An arginine projects from a loop at the edge of this site, next to a largely nonpolar surface formed by a strand and a helix. It belongs to the target, YhcF, a GntR-family DNA-binding transcriptional regulator from Microbacteriaceae.

Target sequence: MLITVDPGARASLADQVAAQIRHAIARGEFRNGERLPSARELAAAVDVNMHTVLRAYAQLQDDGLIELRRGRGATVLRSGNASFDRLRSLVVELREQAETLGVPLDDLYAMIKGAR

Starting nanobody: QVQLVESGGGSVQAGGSLRLSCAASGNISDLLIEGWFRQAPGKEREGVAALNLPFDISYYADSVKGRFTVSLDNAKNTVYLQMNSLKPEDTALYYCAATSELVVDGPLSENNYRYWGQGTQVTVSA

Here is the predicted structure of the unmutated complex.
Amino acid sequence: MLITVDPGARASLADQVAAQIRHAIARGEFRNGERLPSARELAAAVDVNMHTVLRAYAQLQDDGLIELRRGRGATVLRSGNASFDRLRSLVVELREQAETLGVPLDDLYAMIKGAR
Amino acid sequence: QVQLVESGGGSVQAGGSLRLSCAASGNISDLLIEGWFRQAPGKEREGVAALNLPFDISYYADSVKGRFTVSLDNAKNTVYLQMNSLKPEDTALYYCAATSELVVDGPLSENNYRYWGQGTQVTVSA
Repeated sequence: MLITVDPGARASLADQVAAQIRHAIARGEFRNGERLPSARELAAAVDVNMHTVLRAYAQLQDDGLIELRRGRGATVLRSGNASFDRLRSLVVELREQAETLGVPLDDLYAMIKGAR
Repeated sequence: QVQLVESGGGSVQAGGSLRLSCAASGNISDLLIEGWFRQAPGKEREGVAALNLPFDISYYADSVKGRFTVSLDNAKNTVYLQMNSLKPEDTALYYCAATSELVVDGPLSENNYRYWGQGTQVTVSA
């Protein structure tokens, strides 16, 4: 898992870290129950302070993607992975229908953006 | 629910040491932070130390930094507060507290803690 932060971006460092981990989970990079790095390890690897990582992990737990446990750190939840598995399946189906109907990708993007 | 029981209080001369224990029982798997608080006679209760349980990250009030150490014995579901180089100013009723929310900001603020013990007295004589 490669995480990079931009201190000049609008999003806070914690939001940037959380978003990149969320994206990695959505891409299927973690097995159910796989342990994420400790707050200290990730903070050192990304060069942010530990509070930034703790805030990112708290957000991911609130989103239902990971759980925090005494003595076990942070682990990826099956329910979090399953939610993204279903989303990926729906996206594949959407792209297949668009191809069948001859809808260009840019038009598909516009349709998704307007659906809300 | 969660029950917290403090022990290890007592009387000691200045310069001495005591170790407080906070044993947790009940639905404890969700607890994410444990804190130690103290209240001296006529004073407001103040945070002393706290421990982030998933990552073993400790926090200390400036008045006790370097003298007090918090640690977890996960097998016994017990958090310890080792108090060294005790001063008469450390005399207080000491409380263990815990909560199931990850407290990133204000780990020494009592308002962030849901569960509380009944307290154990520490008396440090000059």

All structures here were modelled, and every binding outcome is a prediction drawn from them, not a measurement. Numbering is sequential along each chain and follows no antibody scheme.

At the start, the binder's CDR2 lay across target L68, R69, R70 (the loop arginine), G71 and G73. CDR1 approached target L68 and R69, while CDR3 covered the helix bearing target H51, L54, R55 and A58. Each mutant was made from, and compared with, the best binder so far, called the template.

## L31→I + P54→V

Once L31→I + P54→V were made, the binder was predicted to grip the target more tightly than the starting design. Valine kept proline's contacts with target L68, R69 and G73, including the backbone hydrogen bond to G73. Binder residue 31 still only grazed target R70, and binder S29 lost a backbone hydrogen bond to target R69. These contacts did not explain the gain, and neither mutation was isolated. The pair became the template.

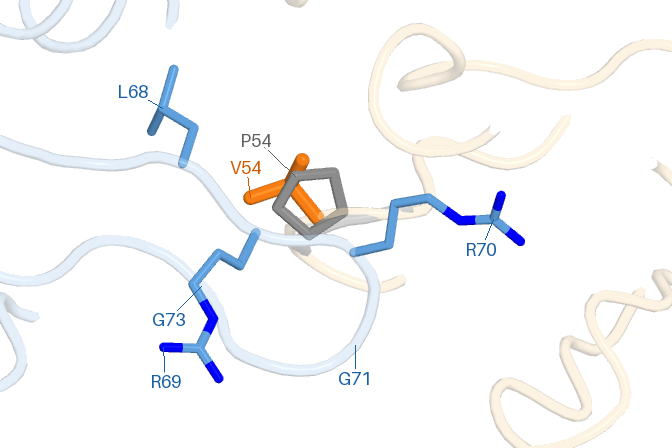
P54→V beside target L68, R69, R70, G71 and G73, with the old side chain gray, the new one orange and target residues blue. Throughout, dashed lines are the polar contacts of just the one model drawn; some don't hold up in repeat predictions, and the text doesn't count them.

## L53→Q + D105→E

L53→Q + D105→E greatly weakened predicted binding. Glutamine retained leucine's contacts with target R70 and G71 and added a hydrogen bond to R70, while glutamate preserved the salt bridge to target R55. Nothing obvious broke, although desolvating an amide or ordering a longer acid may have been costly. The template stayed.

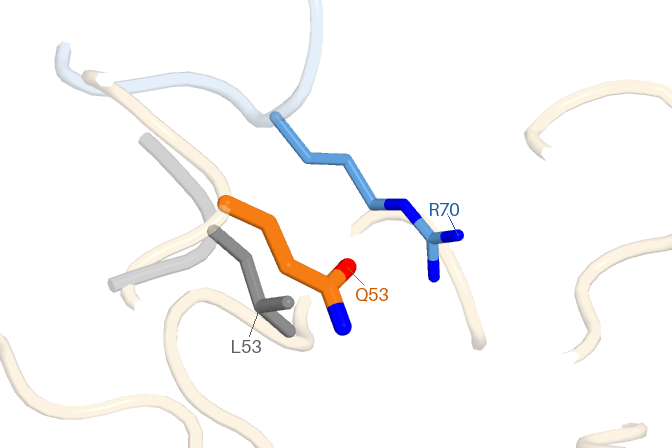
L53→Q beside target R70.

## L102→F

When L102→F was introduced, the modelled complex was tighter. This CDR3 leucine had touched target L54, Y57, A58 and L68. Phenylalanine kept all but Y57, and binder L32 gained contact with target R69. The broader ring probably covered the nonpolar surface between helix and strand more fully. F102 was carried forward.

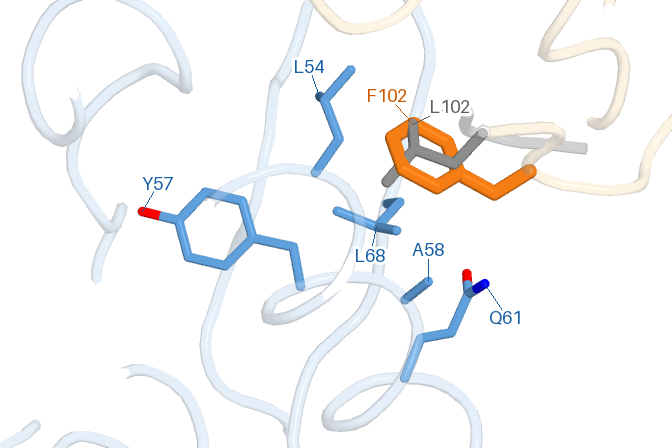
L102→F among target L54, Y57, A58, Q61 and L68.

## D30→R

With D30→R introduced, predicted affinity held about steady. The CDR1 aspartate had originally paired with target R69 but had no stable partner in this template. Arginine brought a like charge near R69, and binder I28 lost its backbone hydrogen bond to target R70. Tolerance of a charge reversal suggested that this position contributed little. D30 remained.

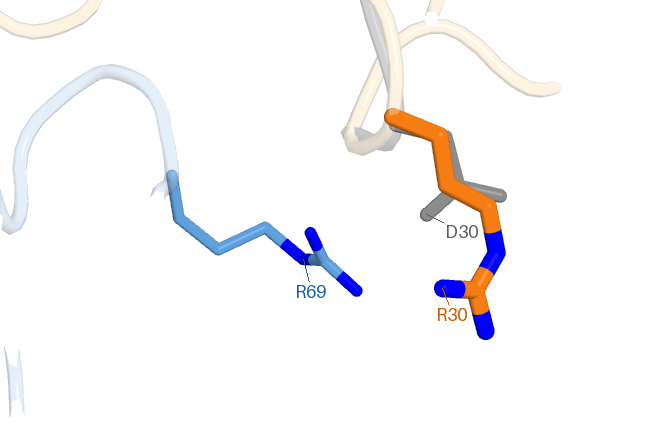
D30→R near target R69.

## S29→T + V54→I

Once S29→T + V54→I were made, the expected grip was far looser than the template's. Threonine gave up serine's faint contacts with target R69 and R70, while isoleucine met target L68, R69 and G73, as valine had. Binder L32 lost target R69, though binder D105 gained a hydrogen bond to target H51. Isoleucine may have crowded the strand, but its effect could not be separated from threonine's. Neither was kept.

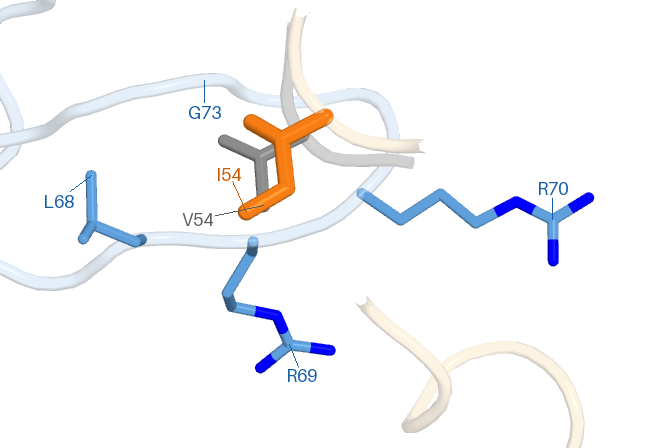
V54→I beside target L68, R69, R70 and G73.

## S29→D + I31→V + L53→E + I57→E

S29→D + I31→V + L53→E + I57→E sharply weakened computed binding. Both CDR1 replacements merely brushed target R70. In CDR2, E53 formed a salt bridge with target R70, and E57 formed one with target R40, keeping isoleucine's contact with target M50 but losing L54. The new ion pairs plausibly failed to repay the cost of putting charges where hydrophobic side chains had rested. The template was unchanged.

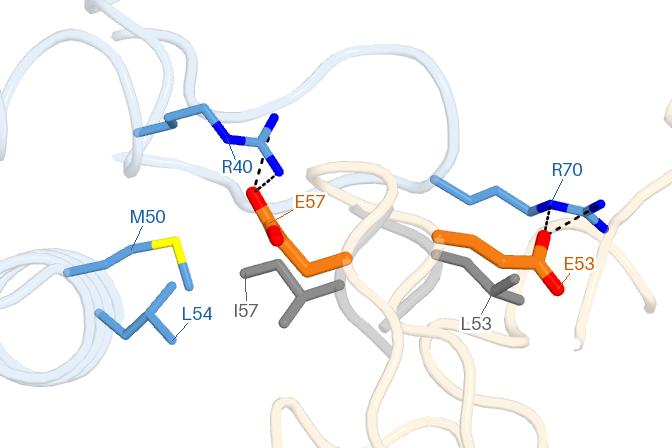
I57→E and L53→E with target R40, M50, L54 and R70.

## I28→V + I31→L + L32→K + E110→P

When I28→V + I31→L + L32→K + E110→P were introduced, the predicted complex was tighter. In CDR1, K32 lay against target L68, whereas leucine had met R69; lysine's long aliphatic stem suits such a contact. Binder V28 kept the backbone hydrogen bond to target R70, which the restored L31 still skimmed. CDR3 position 110 had no stable contact before or after, but binder D105 gained a hydrogen bond to target H51. No single mutation could take the credit, and all four entered the template.

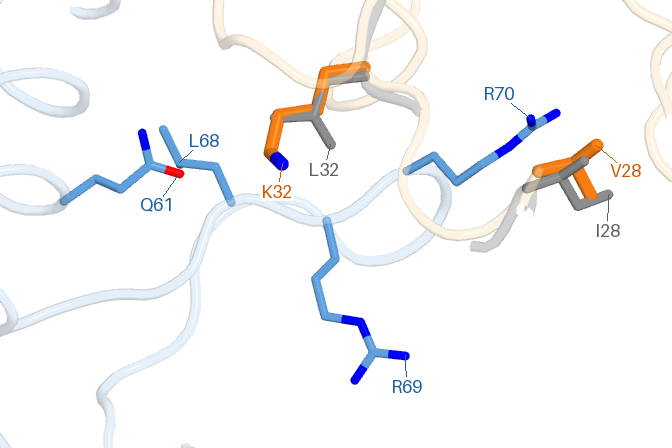
L32→K and I28→V with target Q61, L68, R69 and R70.

## E101→K

With E101→K introduced, modelled affinity was essentially unchanged. Neither side chain at this CDR3 position engaged the target consistently, which probably explains why reversing the charge mattered so little. E101 stayed.

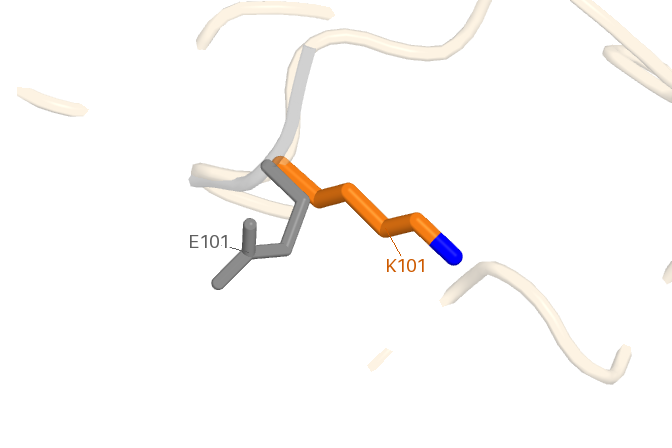
E101→K, with no target residue near enough to draw.

## L31→Y

Once L31→Y was made, the binder was predicted to hold the target much more loosely. Tyrosine, like leucine, only grazed target R70, but the backbone hydrogen bond from binder V28 to that arginine disappeared. That bond had been lost harmlessly with D30→R, so the bulky ring may have disturbed CDR1 more broadly. Leucine was retained.

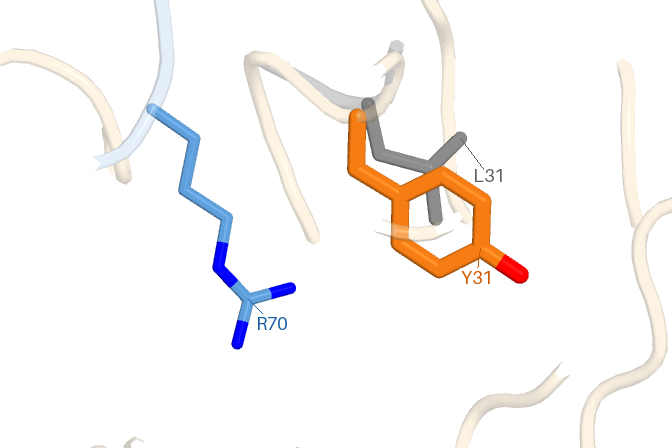
L31→Y near target R70.

## S100→T

S100→T had no appreciable effect on predicted binding. Neither serine nor threonine made a lasting target contact from this part of CDR3, and the extra methyl group was apparently accommodated. The template kept serine.

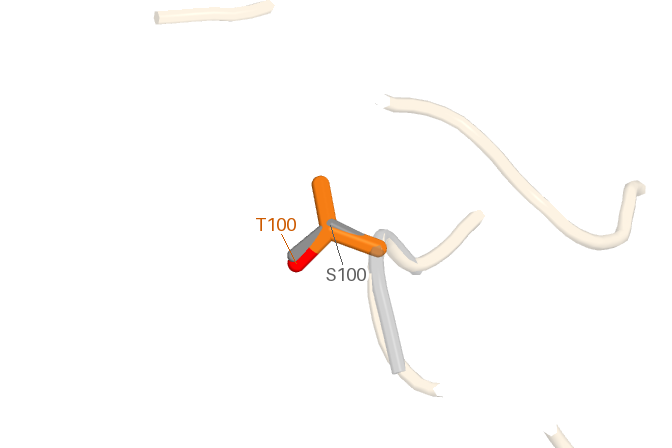
S100→T, with no target residue close enough to show.

## V54→I + F55→A + D56→E + F102→D

When V54→I + F55→A + D56→E + F102→D were introduced, the computed complex was far weaker. The mutant could not be placed reliably, so its contacts were unknown. In the template, binder F55 had nestled among target S38, A39, L54, Y57, L68, G73 and A74. Binder V54 and F102 also met target L68, while D56 hardly reached target R40. Losing both aromatic rings was a likely cause, though not an isolated one. Nothing was carried forward.

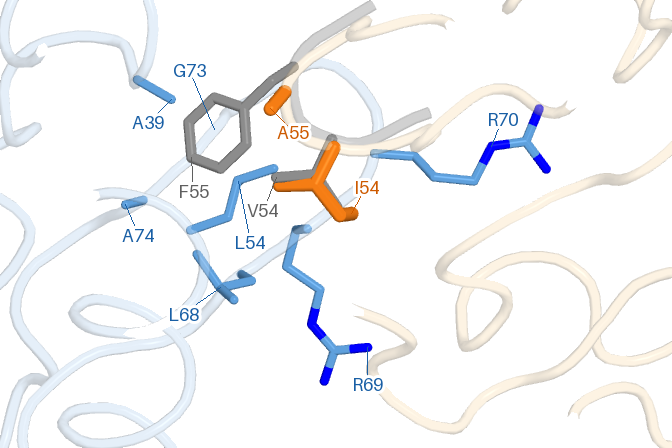
F55→A and V54→I with target A39, L54, L68, R69, R70, G73 and A74.

## L53→V + I57→V + F102→D + V104→N

With L53→V + I57→V + F102→D + V104→N introduced, predicted affinity fell steeply. Binder V53 kept leucine's contacts, but V57 no longer reached target L54. Binder D102 lost target L54 and L68, hydrogen-bonded to Q61 and sat near the like-charged D62. Binder N104 retained target L54 but lost H51 and R55. New CDR1 contacts, including a salt bridge from D30 to target R69, apparently could not offset the thinner nonpolar cover on the helix. The template stood.

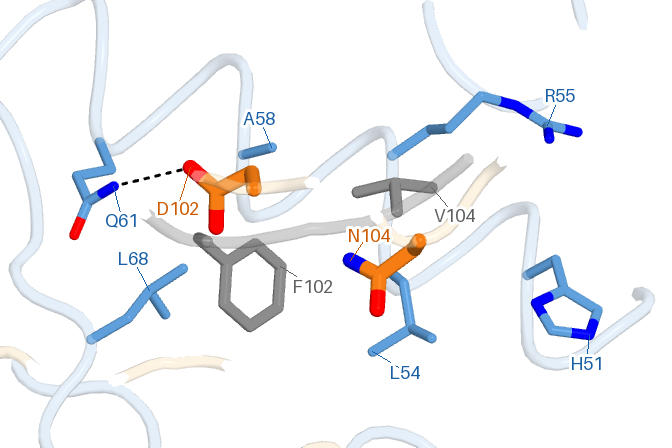
F102→D and V104→N with target H51, L54, R55, A58, Q61 and L68.

## F102→A

Once F102→A was made, the modelled grip was far looser. Alanine lost target L54 and scarcely reached A58 and L68, and binder V104 lost its backbone hydrogen bond to target H51. Phenylalanine had now outperformed both leucine and alanine in single mutations, suggesting that this patch rewarded nonpolar bulk. F102 stayed.

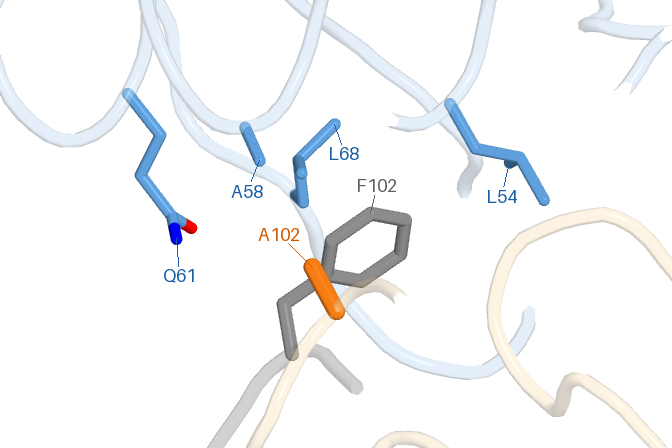
F102→A beside target L54, A58, Q61 and L68.

## S29→Y + K32→F + V54→I + V104→Q

S29→Y + K32→F + V54→I + V104→Q severely weakened predicted binding. In the template, binder S29 had brushed target R70, K32 and V54 had rested on the target's strand, and V104 on its helix. Every replacement was larger, so crowding was plausible, but no trustworthy arrangement of the complex emerged to show it. The mutant was dropped.

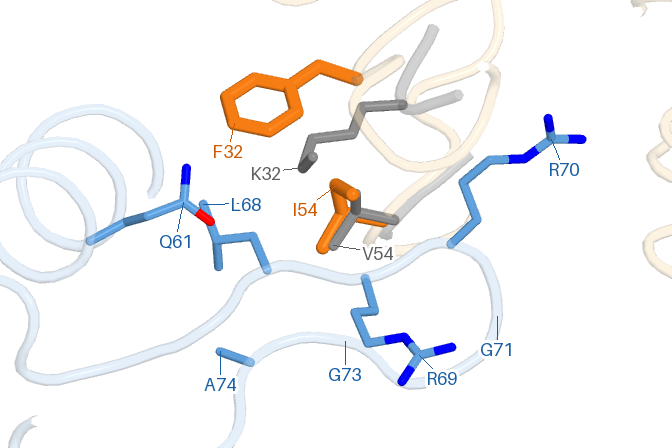
V54→I and K32→F with target Q61, L68, R69, R70, G71, G73 and A74.

## K32→L + N112→T

When K32→L + N112→T were introduced, the modelled complex was weaker. Lysine's packing against target L68 gave way to glancing contacts with L68, R69 and R70. CDR3 position 112 had no stable target contact in either form, which pointed toward position 32 without proving it responsible. The template kept K32 and N112.

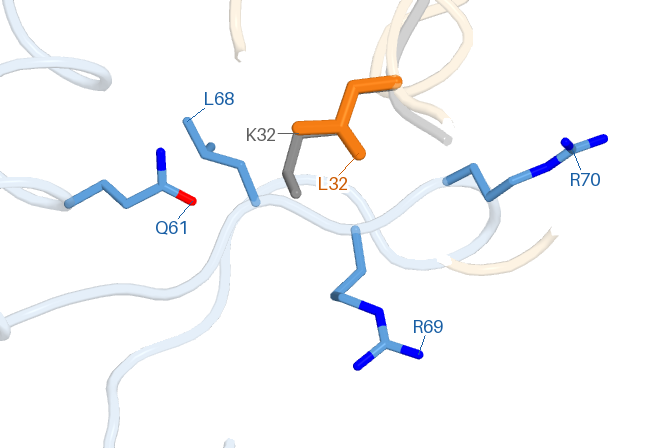
K32→L near target Q61, L68, R69 and R70.

## F55→Y

With F55→Y introduced, computed affinity fell sharply. Tyrosine hydrogen-bonded to the backbone of target A74 and gained a backbone hydrogen bond with R40, while binder Y59 engaged target H51. However, binder residues 54 and 55 both lost target L68, and backbone hydrogen bonds from binder L53 to target G71 and binder V104 to target H51 vanished. Accommodating the hydroxyl in a snug pocket probably displaced the surrounding interface. F55 remained.

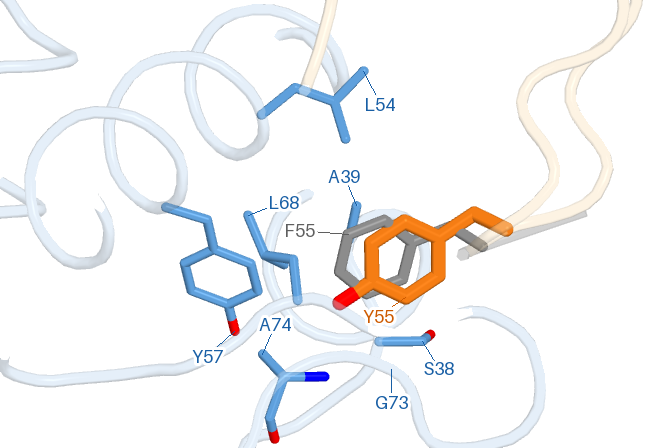
F55→Y among target S38, A39, L54, Y57, L68, G73 and A74.

## V54→T

Once V54→T was made, the binder was expected to grip far more loosely. Threonine kept valine's contacts with target L68, R69 and G73 and made a backbone hydrogen bond to G73 that this template lacked, while binder V104 lost its own to target H51. Because the two side chains have nearly the same shape, burying a hydroxyl beside target L68 was a likely cost. Valine stayed.

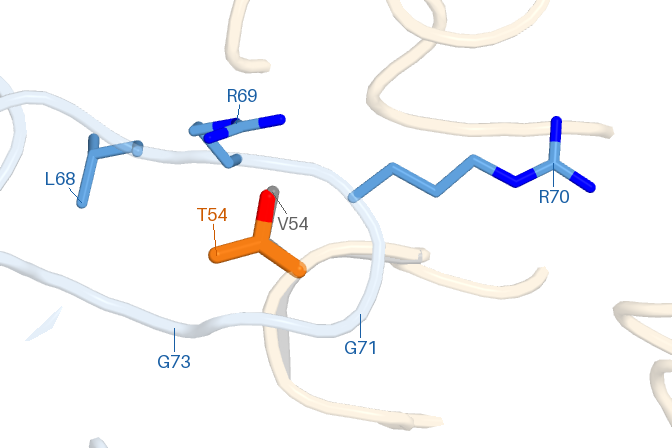
V54→T beside target L68, R69, R70, G71 and G73.

## The final design

The best design was the template carrying I28→V + L32→K + P54→V + L102→F + E110→P. It was predicted to bind far better than the starting nanobody, with a confidently modelled interface.

Final sequence: QVQLVESGGGSVQAGGSLRLSCAASGNVSDLKIEGWFRQAPGKEREGVAALNLVFDISYYADSVKGRFTVSLDNAKNTVYLQMNSLKPEDTALYYCAATSEFVVDGPLSPNNYRYWGQGTQVTVSA

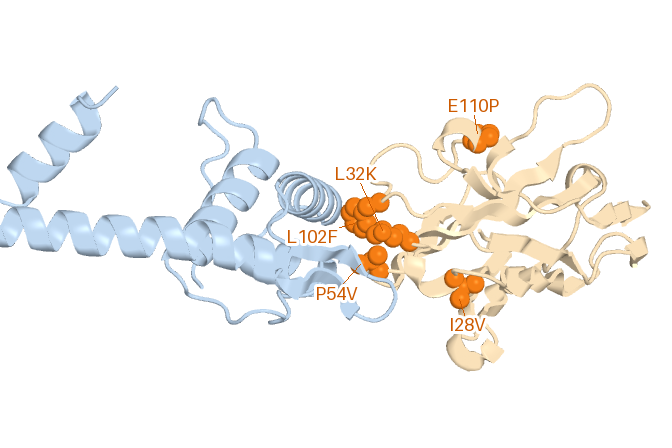
The final complex, with the target pale blue, the binder pale orange and side chains differing from the start as orange spheres.

The predictions favored a closely fitted hydrophobic core over target L54 and L68, with phenylalanine at binder positions 55 and 102 and valine at 54. Nonpolar binder L53, I57 and V104 flanked this core, and K32 rested on target L68, although these positions were only changed in combination. Polar contacts completed the interface: binder D105 with target H51 and R55, binder N74 and the V28 backbone with target R70, and the binder L53 backbone with target G71.

In the binder, the predictions disfavored a hydroxyl at 54 or 55, a small side chain at 102 and tyrosine at 31. Every combination containing isoleucine at 54 or aspartate at 102 also fared badly, whereas the substitutions at 30, 100 and 101 mattered little. Above all, they favored preserving nonpolar fit over trading it for extra hydrogen bonds or salt bridges, even among this target's many arginines.